# Side-chain replacements in a nanobody against a Rothia YlxR family protein

A lysine near the C-terminus of the target, a YlxR family protein from Rothia, offers a binder a positive charge, a long side chain to lean against and a backbone open to hydrogen bonding.

Target sequence: MRTCVGCRATEPAQVLTRVALQTVEGSTPAAVFDEQRTLGGRGAWIHPGKDCLDKALKKGAFNRAFRTRVTTDQLVIKT

Starting nanobody sequence: QLQLVESGGGLVQAGGSLRLSCTASGRASRMGWFRQGPGKEREFVALIIVSDGSTYYADSVKGRFTISRDNAKNTLYLQMNSLKSEDTAVYYCAAFNLGYSGYELELYWGKGTRVTVSS

This is the structural model for those sequences.
């Protein structure tokens, strides 16, 4: 069970999408979708979809979840 | 792009059954059903993992709804039994794929099919 950082509902992890940090030396870490769960470290979990993503972005949920400033411009849902 | 077409919605009395279908134009890694009731946000209903057939359900539908998939027809089903008035909603088929890099999310929605459960 994991909690969506957008709407705060608790779901089986398989219903949610993992977001993890992709780090580059000397740069602000970038939050990215980690669907294959290959990135290590702390994860944040979110319902796949614009509604929860927009909620999380609006309230700074990823900075809070990762306990540092992160960039979120790579968190794009393609359709 | 992946196209999803739902069918099978309609009006049904409480306690009744209905089966929803969703035909997909391609394959996805996860497929599922979400619903949006009047004045409510879209909520998760059921999910199937295409590779191994694992299924997941919202607590509110466990034991009443069954998600399944026909690989040959590339069709997703939702069997809804023991329907309640609170199941009234527009039901959306969804498909999830990895983007090219493995770090992008591709999400496709159908246009929805309406289910109305009368008491």
């Amino acid at each position: 069970m994991r909690t969506c950082v957008g709407c705060r509902a608790t779901e089986p992890a398989q219903v949610l999408t993992r977001v993890a940090l992709q780090t580059v030396e000397g740069s602000t870490p970038a939050a990215v979708f980690d669907e294959q769960r290959t990135l290590g470290g702390r994860g944040a979990w979110i319902h796949p979809g614009k509604d929860c993503l927009d909620k999380a972005l609006k309230k700074g949920a990823f900075n809070r979840a990762f306990r540092t400033r992160v960039t979120t411009d790579q968190l794009v849902i393609k359709t | 792009q992946l196209q999803l077409v739902e069918s099978g919605g309609g009006l049904v009395q409480a306690g009744g059954s209905l089966r929803l279908s969703c035909t997909a134009s391609g394959r996805a890694s996860r497929m599922g059903w979400f619903r949006q009731g009047p004045g409510k946000e879209r909520e998760f209903v059921a999910l199937i993992i295409v590779s191994d057939g694992s299924t997941y359900y919202a607590d509110s539908v466990k034991g009443r709804f069954t998600i399944s998939r026909d690989n040959a027809k590339n069709t997703l089903y939702l069997q809804m039994n023991s329907l309640k008035s609170e199941d009234t909603a527009v039901y959306y088929c969804a498909a999830f794929n990895l983007g090219y890099s493995g770090y992008e999310l591709e999400l496709y929605w159908g246009k929805g099919t309406r289910v109305t459960v009368s008491s």

All structures and outcomes here come from computational prediction and assessment of the interface, not from measurement. Numbering is sequential along each chain and follows no antibody scheme.

That lysine, target K78, forms a salt bridge with binder E104 and backbone hydrogen bonds with binder L105 and L107. Each variant is built from and compared with the reference, the best design so far.

## L98F and L107K

What happens when two binder leucines become phenylalanine and lysine? The modelled interaction gets weaker. In the reference, L98 rests against target E35 and Q36, and L107 pairs with the backbone of target K78. The variant cannot be placed reliably, and neither replacement can be blamed alone.

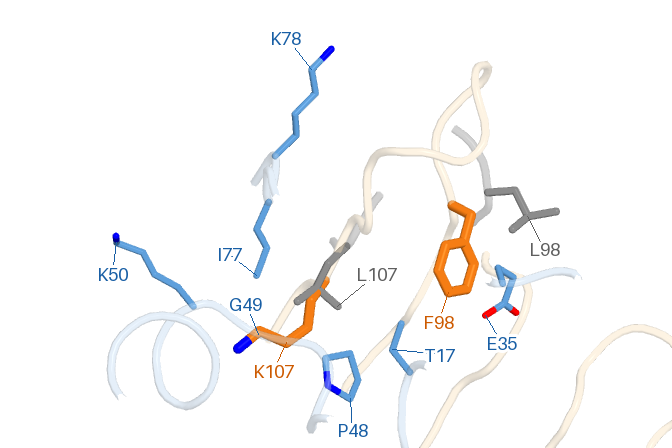
L98F and L107K near target E35, P48 and K78, with old side chains gray, new ones orange and target residues blue. Only one of the repeated predictions is pictured each time, with dashes for its possible hydrogen bonds; some don't hold up in repeat predictions, and the text doesn't count them.

## Y56R

Can arginine stand in for binder Y56? It weakens the modelled interaction. The tyrosine lies against target Q14, whereas the variant has no dependable binding geometry. A flat ring may suit this surface better than a flexible, charged chain.

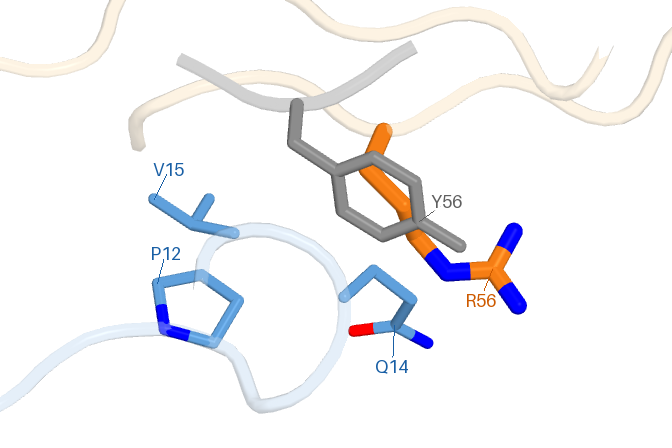
Y56R beside target P12, Q14 and V15.

## L105T and L107I

How do threonine at binder position 105 and isoleucine at 107 fare? The modelled interaction is weaker. Both leucines hydrogen-bond to the target K78 backbone, and L105 also touches target F33 and P48. Branching close to the backbone might disturb this arrangement, but the variant's placement is uncertain and the two effects are inseparable.

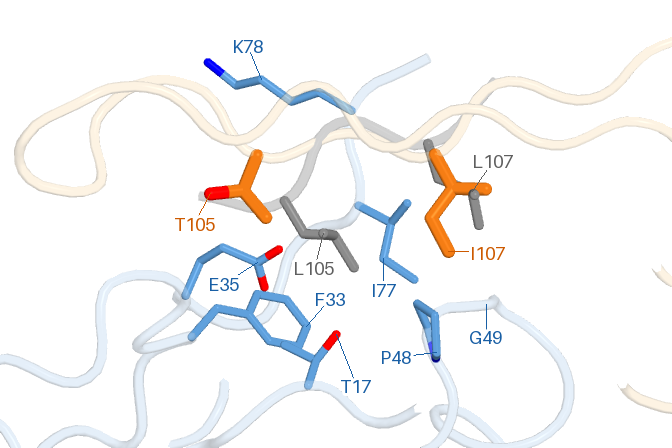
L105T and L107I, overlaid on the reference pose, near target F33, P48 and K78.

## L47T and Y56D

What if binder L47 becomes threonine and Y56 aspartate? The pair weakens the modelled interaction. Both original residues touch target Q14, and L47 also reaches V15. Smaller, polar side chains may cover this patch poorly, though no trustworthy pose confirms it.

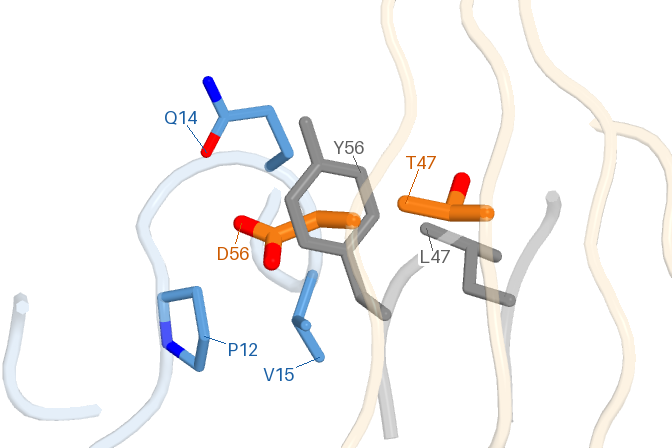
L47T and Y56D near target P12, Q14 and V15.

## Y103H

What does histidine do in place of binder Y103? The modelled interaction stays about the same. Either ring sits against target V32 and L39, and a hydrogen bond to the target F33 backbone persists in altered form, which may explain the tolerance. Binder L105 adds contact with target E35, but the starting design remains the reference.

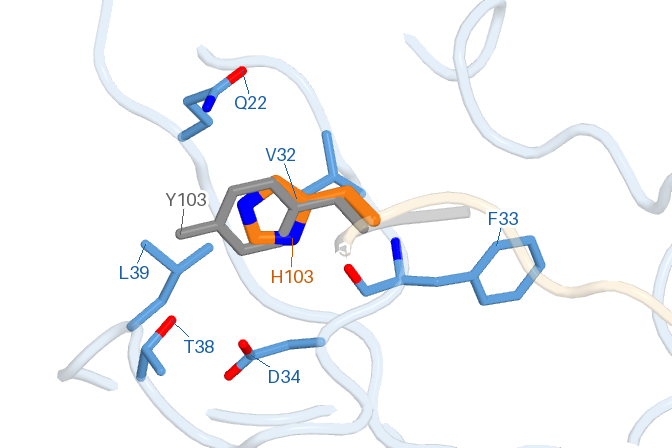
Y103H among target V32, F33 and L39.

## E106Y

What follows when binder E106 becomes tyrosine? The modelled interaction gets stronger. Glutamate only grazes target K78, while tyrosine settles against it. The ring probably offers a broad surface to the lysine's hydrocarbon stem. E106Y is carried forward.

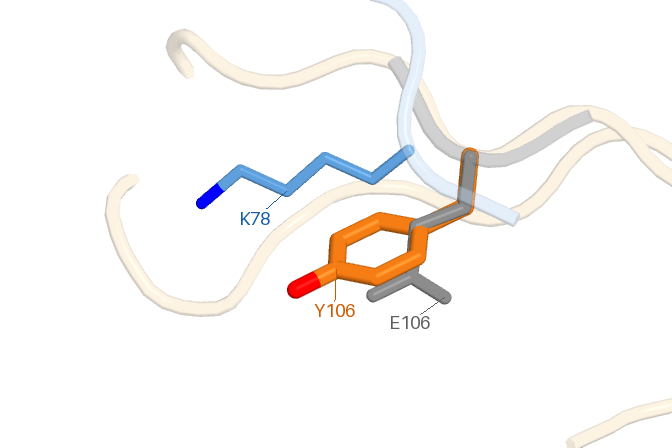
E106Y beside target K78.

## L105H

Can histidine take the place of binder L105? The modelled interaction becomes much weaker. Leucine nestles among target T17, F33 and P48, and the variant has no reliable pose. This largely nonpolar patch seems ill suited to a polar ring.

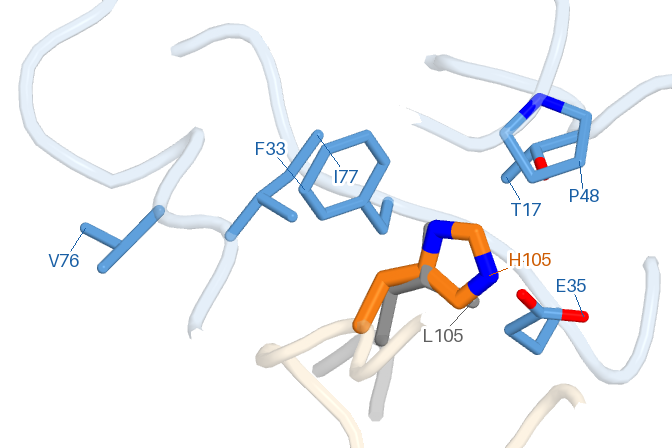
L105H near target T17, F33 and P48.

## L47D

How does aspartate fare in place of binder L47? It makes the modelled interaction far weaker. Leucine touches target Q14 and V15, while the variant's contacts are uncertain. Moving a carboxylate out of water and against valine is probably costly.

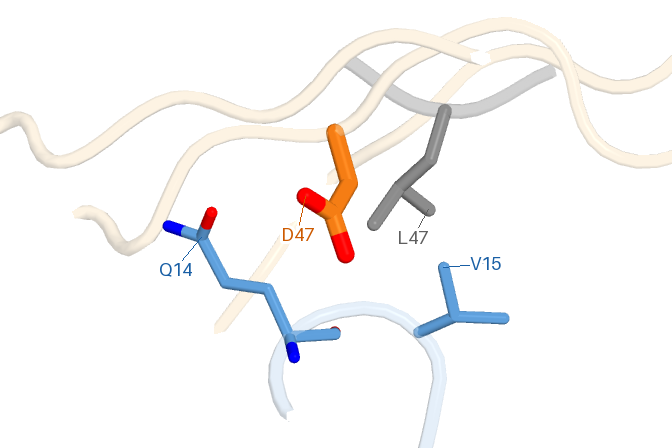
L47D beside target Q14 and V15.

## L105T

What does binder L105T do alone? The modelled interaction weakens sharply, and no convincing pose emerges. Threonine is shorter and more polar than the leucine that meets target T17, F33 and P48. As with histidine, the likely problem is lost hydrophobic packing.

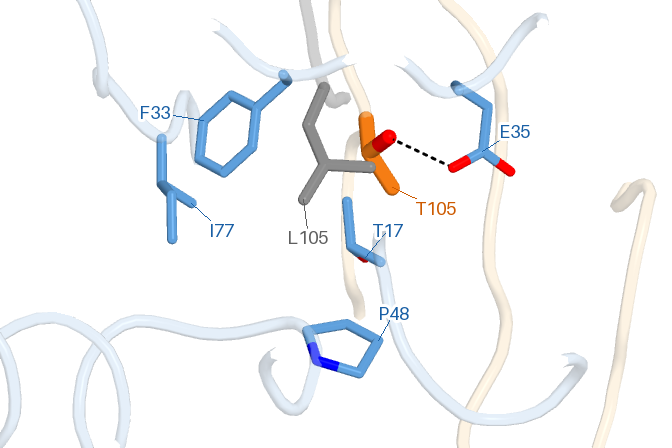
L105T near target T17, F33 and P48.

## R30K and L105F

What about lysine at binder position 30 with phenylalanine at 105? The modelled interaction gets weaker. K30 keeps the salt bridge to target E35 and the hydrogen bond to the Q14 backbone, but loses the bond to L16. F105 retains leucine's contacts and adds target I77, while binder Y103 leaves target L39. Either lysine's more limited hydrogen bonding or the ring's bulk could be responsible.

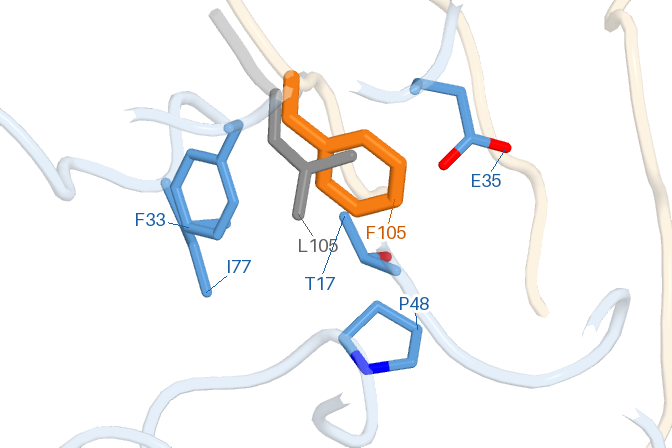
L105F among target T17, F33, P48 and I77.

## R30Y

Can tyrosine substitute for binder R30? The modelled interaction is far weaker. Arginine bonds to the backbone of target Q14 and L16 while pairing with E35. The variant cannot be positioned with confidence, plausibly because tyrosine lacks both the charge and the spread of hydrogen-bond donors.

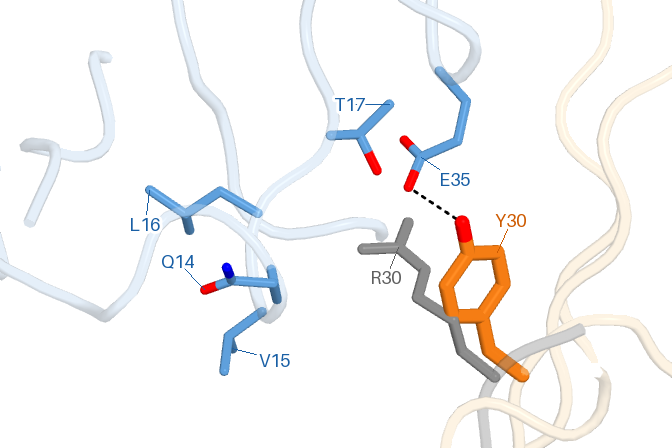
R30Y near target Q14, L16 and E35.

## L98P and L107E

What happens with proline at binder position 98 and glutamate at 107? The modelled interaction gets much stronger. P98 touches target E35, as leucine does. E107 keeps contact with target I77 and the K78 backbone bond, trades P48 for G49 and K50, and hydrogen-bonds to the K50 backbone.

Elsewhere, binder R42 gains a salt bridge with target D51, and binder R30 exchanges its bond to target Q14 for bonds to V15 and T17. Binder Y108 leaves target T79. Glutamate's ability to accept a hydrogen bond may matter, but proline could also help by stiffening the loop. Both replacements enter the reference.

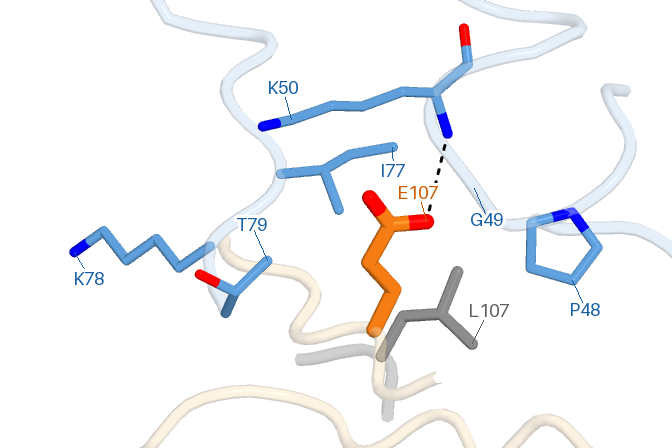
L107E near target G49, K50 and K78.

## E107F

How does phenylalanine compare with binder E107? The modelled interaction weakens. F107 meets target P48 and G49 and keeps the K78 backbone bond, but loses I77 and K50. The bridge from binder R42 to target D51 also disappears. Although binder L47 and L105 gain contacts, the result suggests that a polar tip serves position 107 better than a ring.

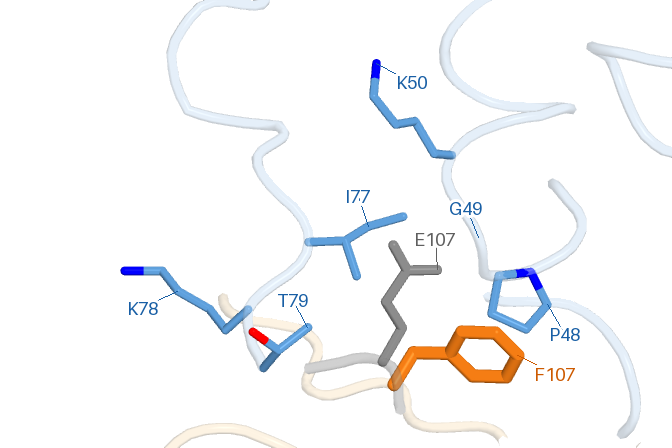
E107F near target P48, G49 and K50.

## E104M and E107I

What if binder E104 becomes methionine and E107 isoleucine? The modelled interaction becomes much weaker. M104 still lies against target K78 but cannot form the salt bridge. I107 loses the hydrogen bond to target K50, and binder R42 parts from target D51. These polar losses probably contribute, in unknown proportions.

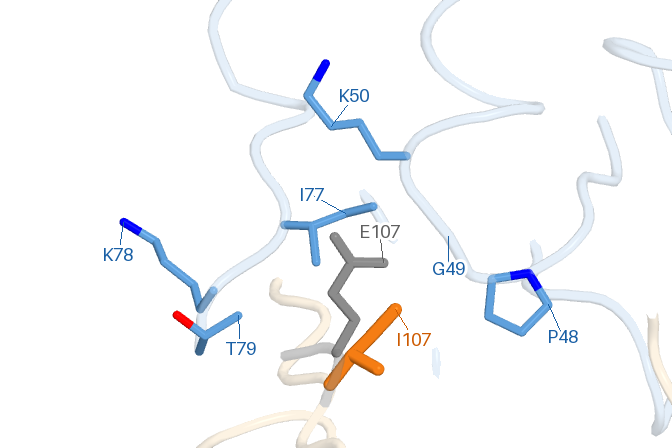
E107I near target P48, K50 and I77.

## F96I

What does isoleucine do in place of binder F96? It strengthens the modelled interaction. Both residues touch target P48, but binder F34 now reaches that proline too, perhaps because the smaller side chain makes room. Binder R30 regains its bond to target Q14.

Against this, R30 approaches the like-charged target R37, and binder R42, F44 and L47 lose contact with target D51, E11 and V15, respectively. The contacts therefore explain the gain only partly. F96I joins the reference.

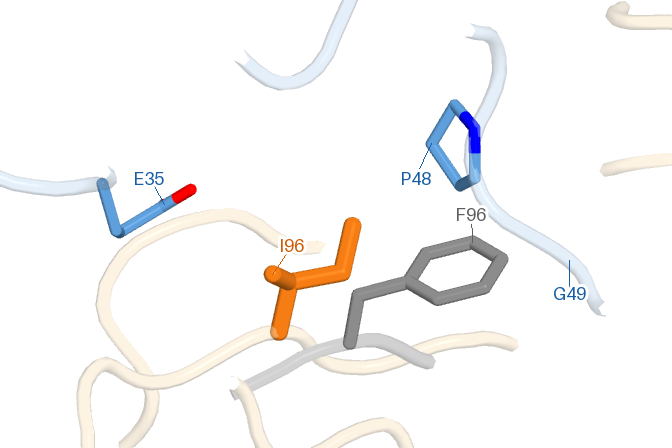
F96I near target E35, P48 and G49.

## I96F and Y106F

How does phenylalanine fare at both binder positions 96 and 106? The modelled interaction gets weaker. Position 96 still touches target P48, and 106 still meets K78 and T79. However, binder L105 loses target E35, and binder W109 loses P48. Undoing F96I may be explanation enough, so the value of the tyrosine hydroxyl remains unclear.

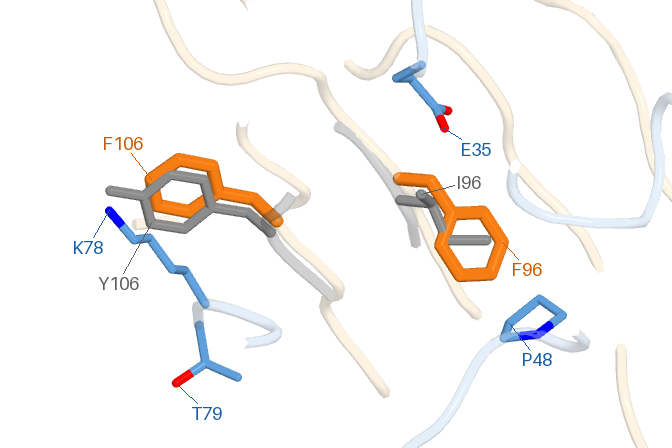
I96F and Y106F near target P48, K78 and T79.

## What this target wants from a binder

The best design carries F96I, L98P, E106Y and L107E. Its modelled interaction is much stronger than that of the start, and its interface is predicted with confidence.

Final nanobody sequence: QLQLVESGGGLVQAGGSLRLSCTASGRASRMGWFRQGPGKEREFVALIIVSDGSTYYADSVKGRFTISRDNAKNTLYLQMNSLKSEDTAVYYCAAINPGYSGYELYEYWGKGTRVTVSS

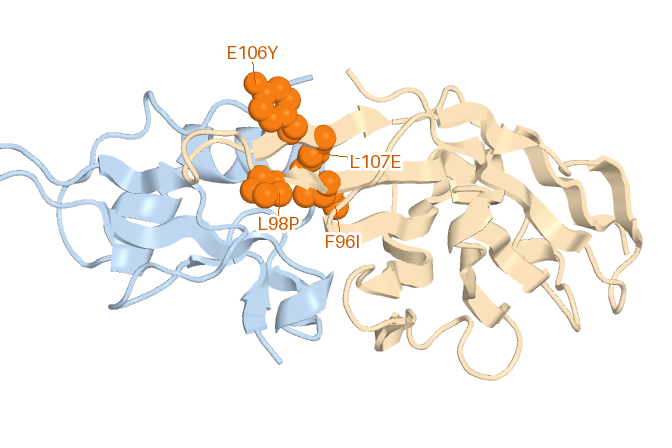
The final complex, with the target pale blue, the binder pale orange and side chains that differ from the start as orange spheres.

The predictions favor a binder loop that engages target K78 through an acidic side chain at 104, a tyrosine at 106 and backbone hydrogen bonds from 105 and 107. They favor leucine at 105, against target T17 and F33, and isoleucine over phenylalanine at 96, against target P48. Glutamate is preferred at 107, accompanied by proline at 98. It bonds to the target backbone at K50 or, in the final design, G49.

Elsewhere, the models favor arginine at binder position 30, linking target E35 with the Q14 to T17 stretch, and tyrosine at 56, against target Q14. Binder position 103 accepts tyrosine or histidine.

The predictions argue against polar side chains at binder position 105, charged ones at 56, tyrosine at 30 and nonpolar replacements for the glutamate pair at 104 and 107. They also disfavor aspartate at 47, even though L47 lies outside the final contacts.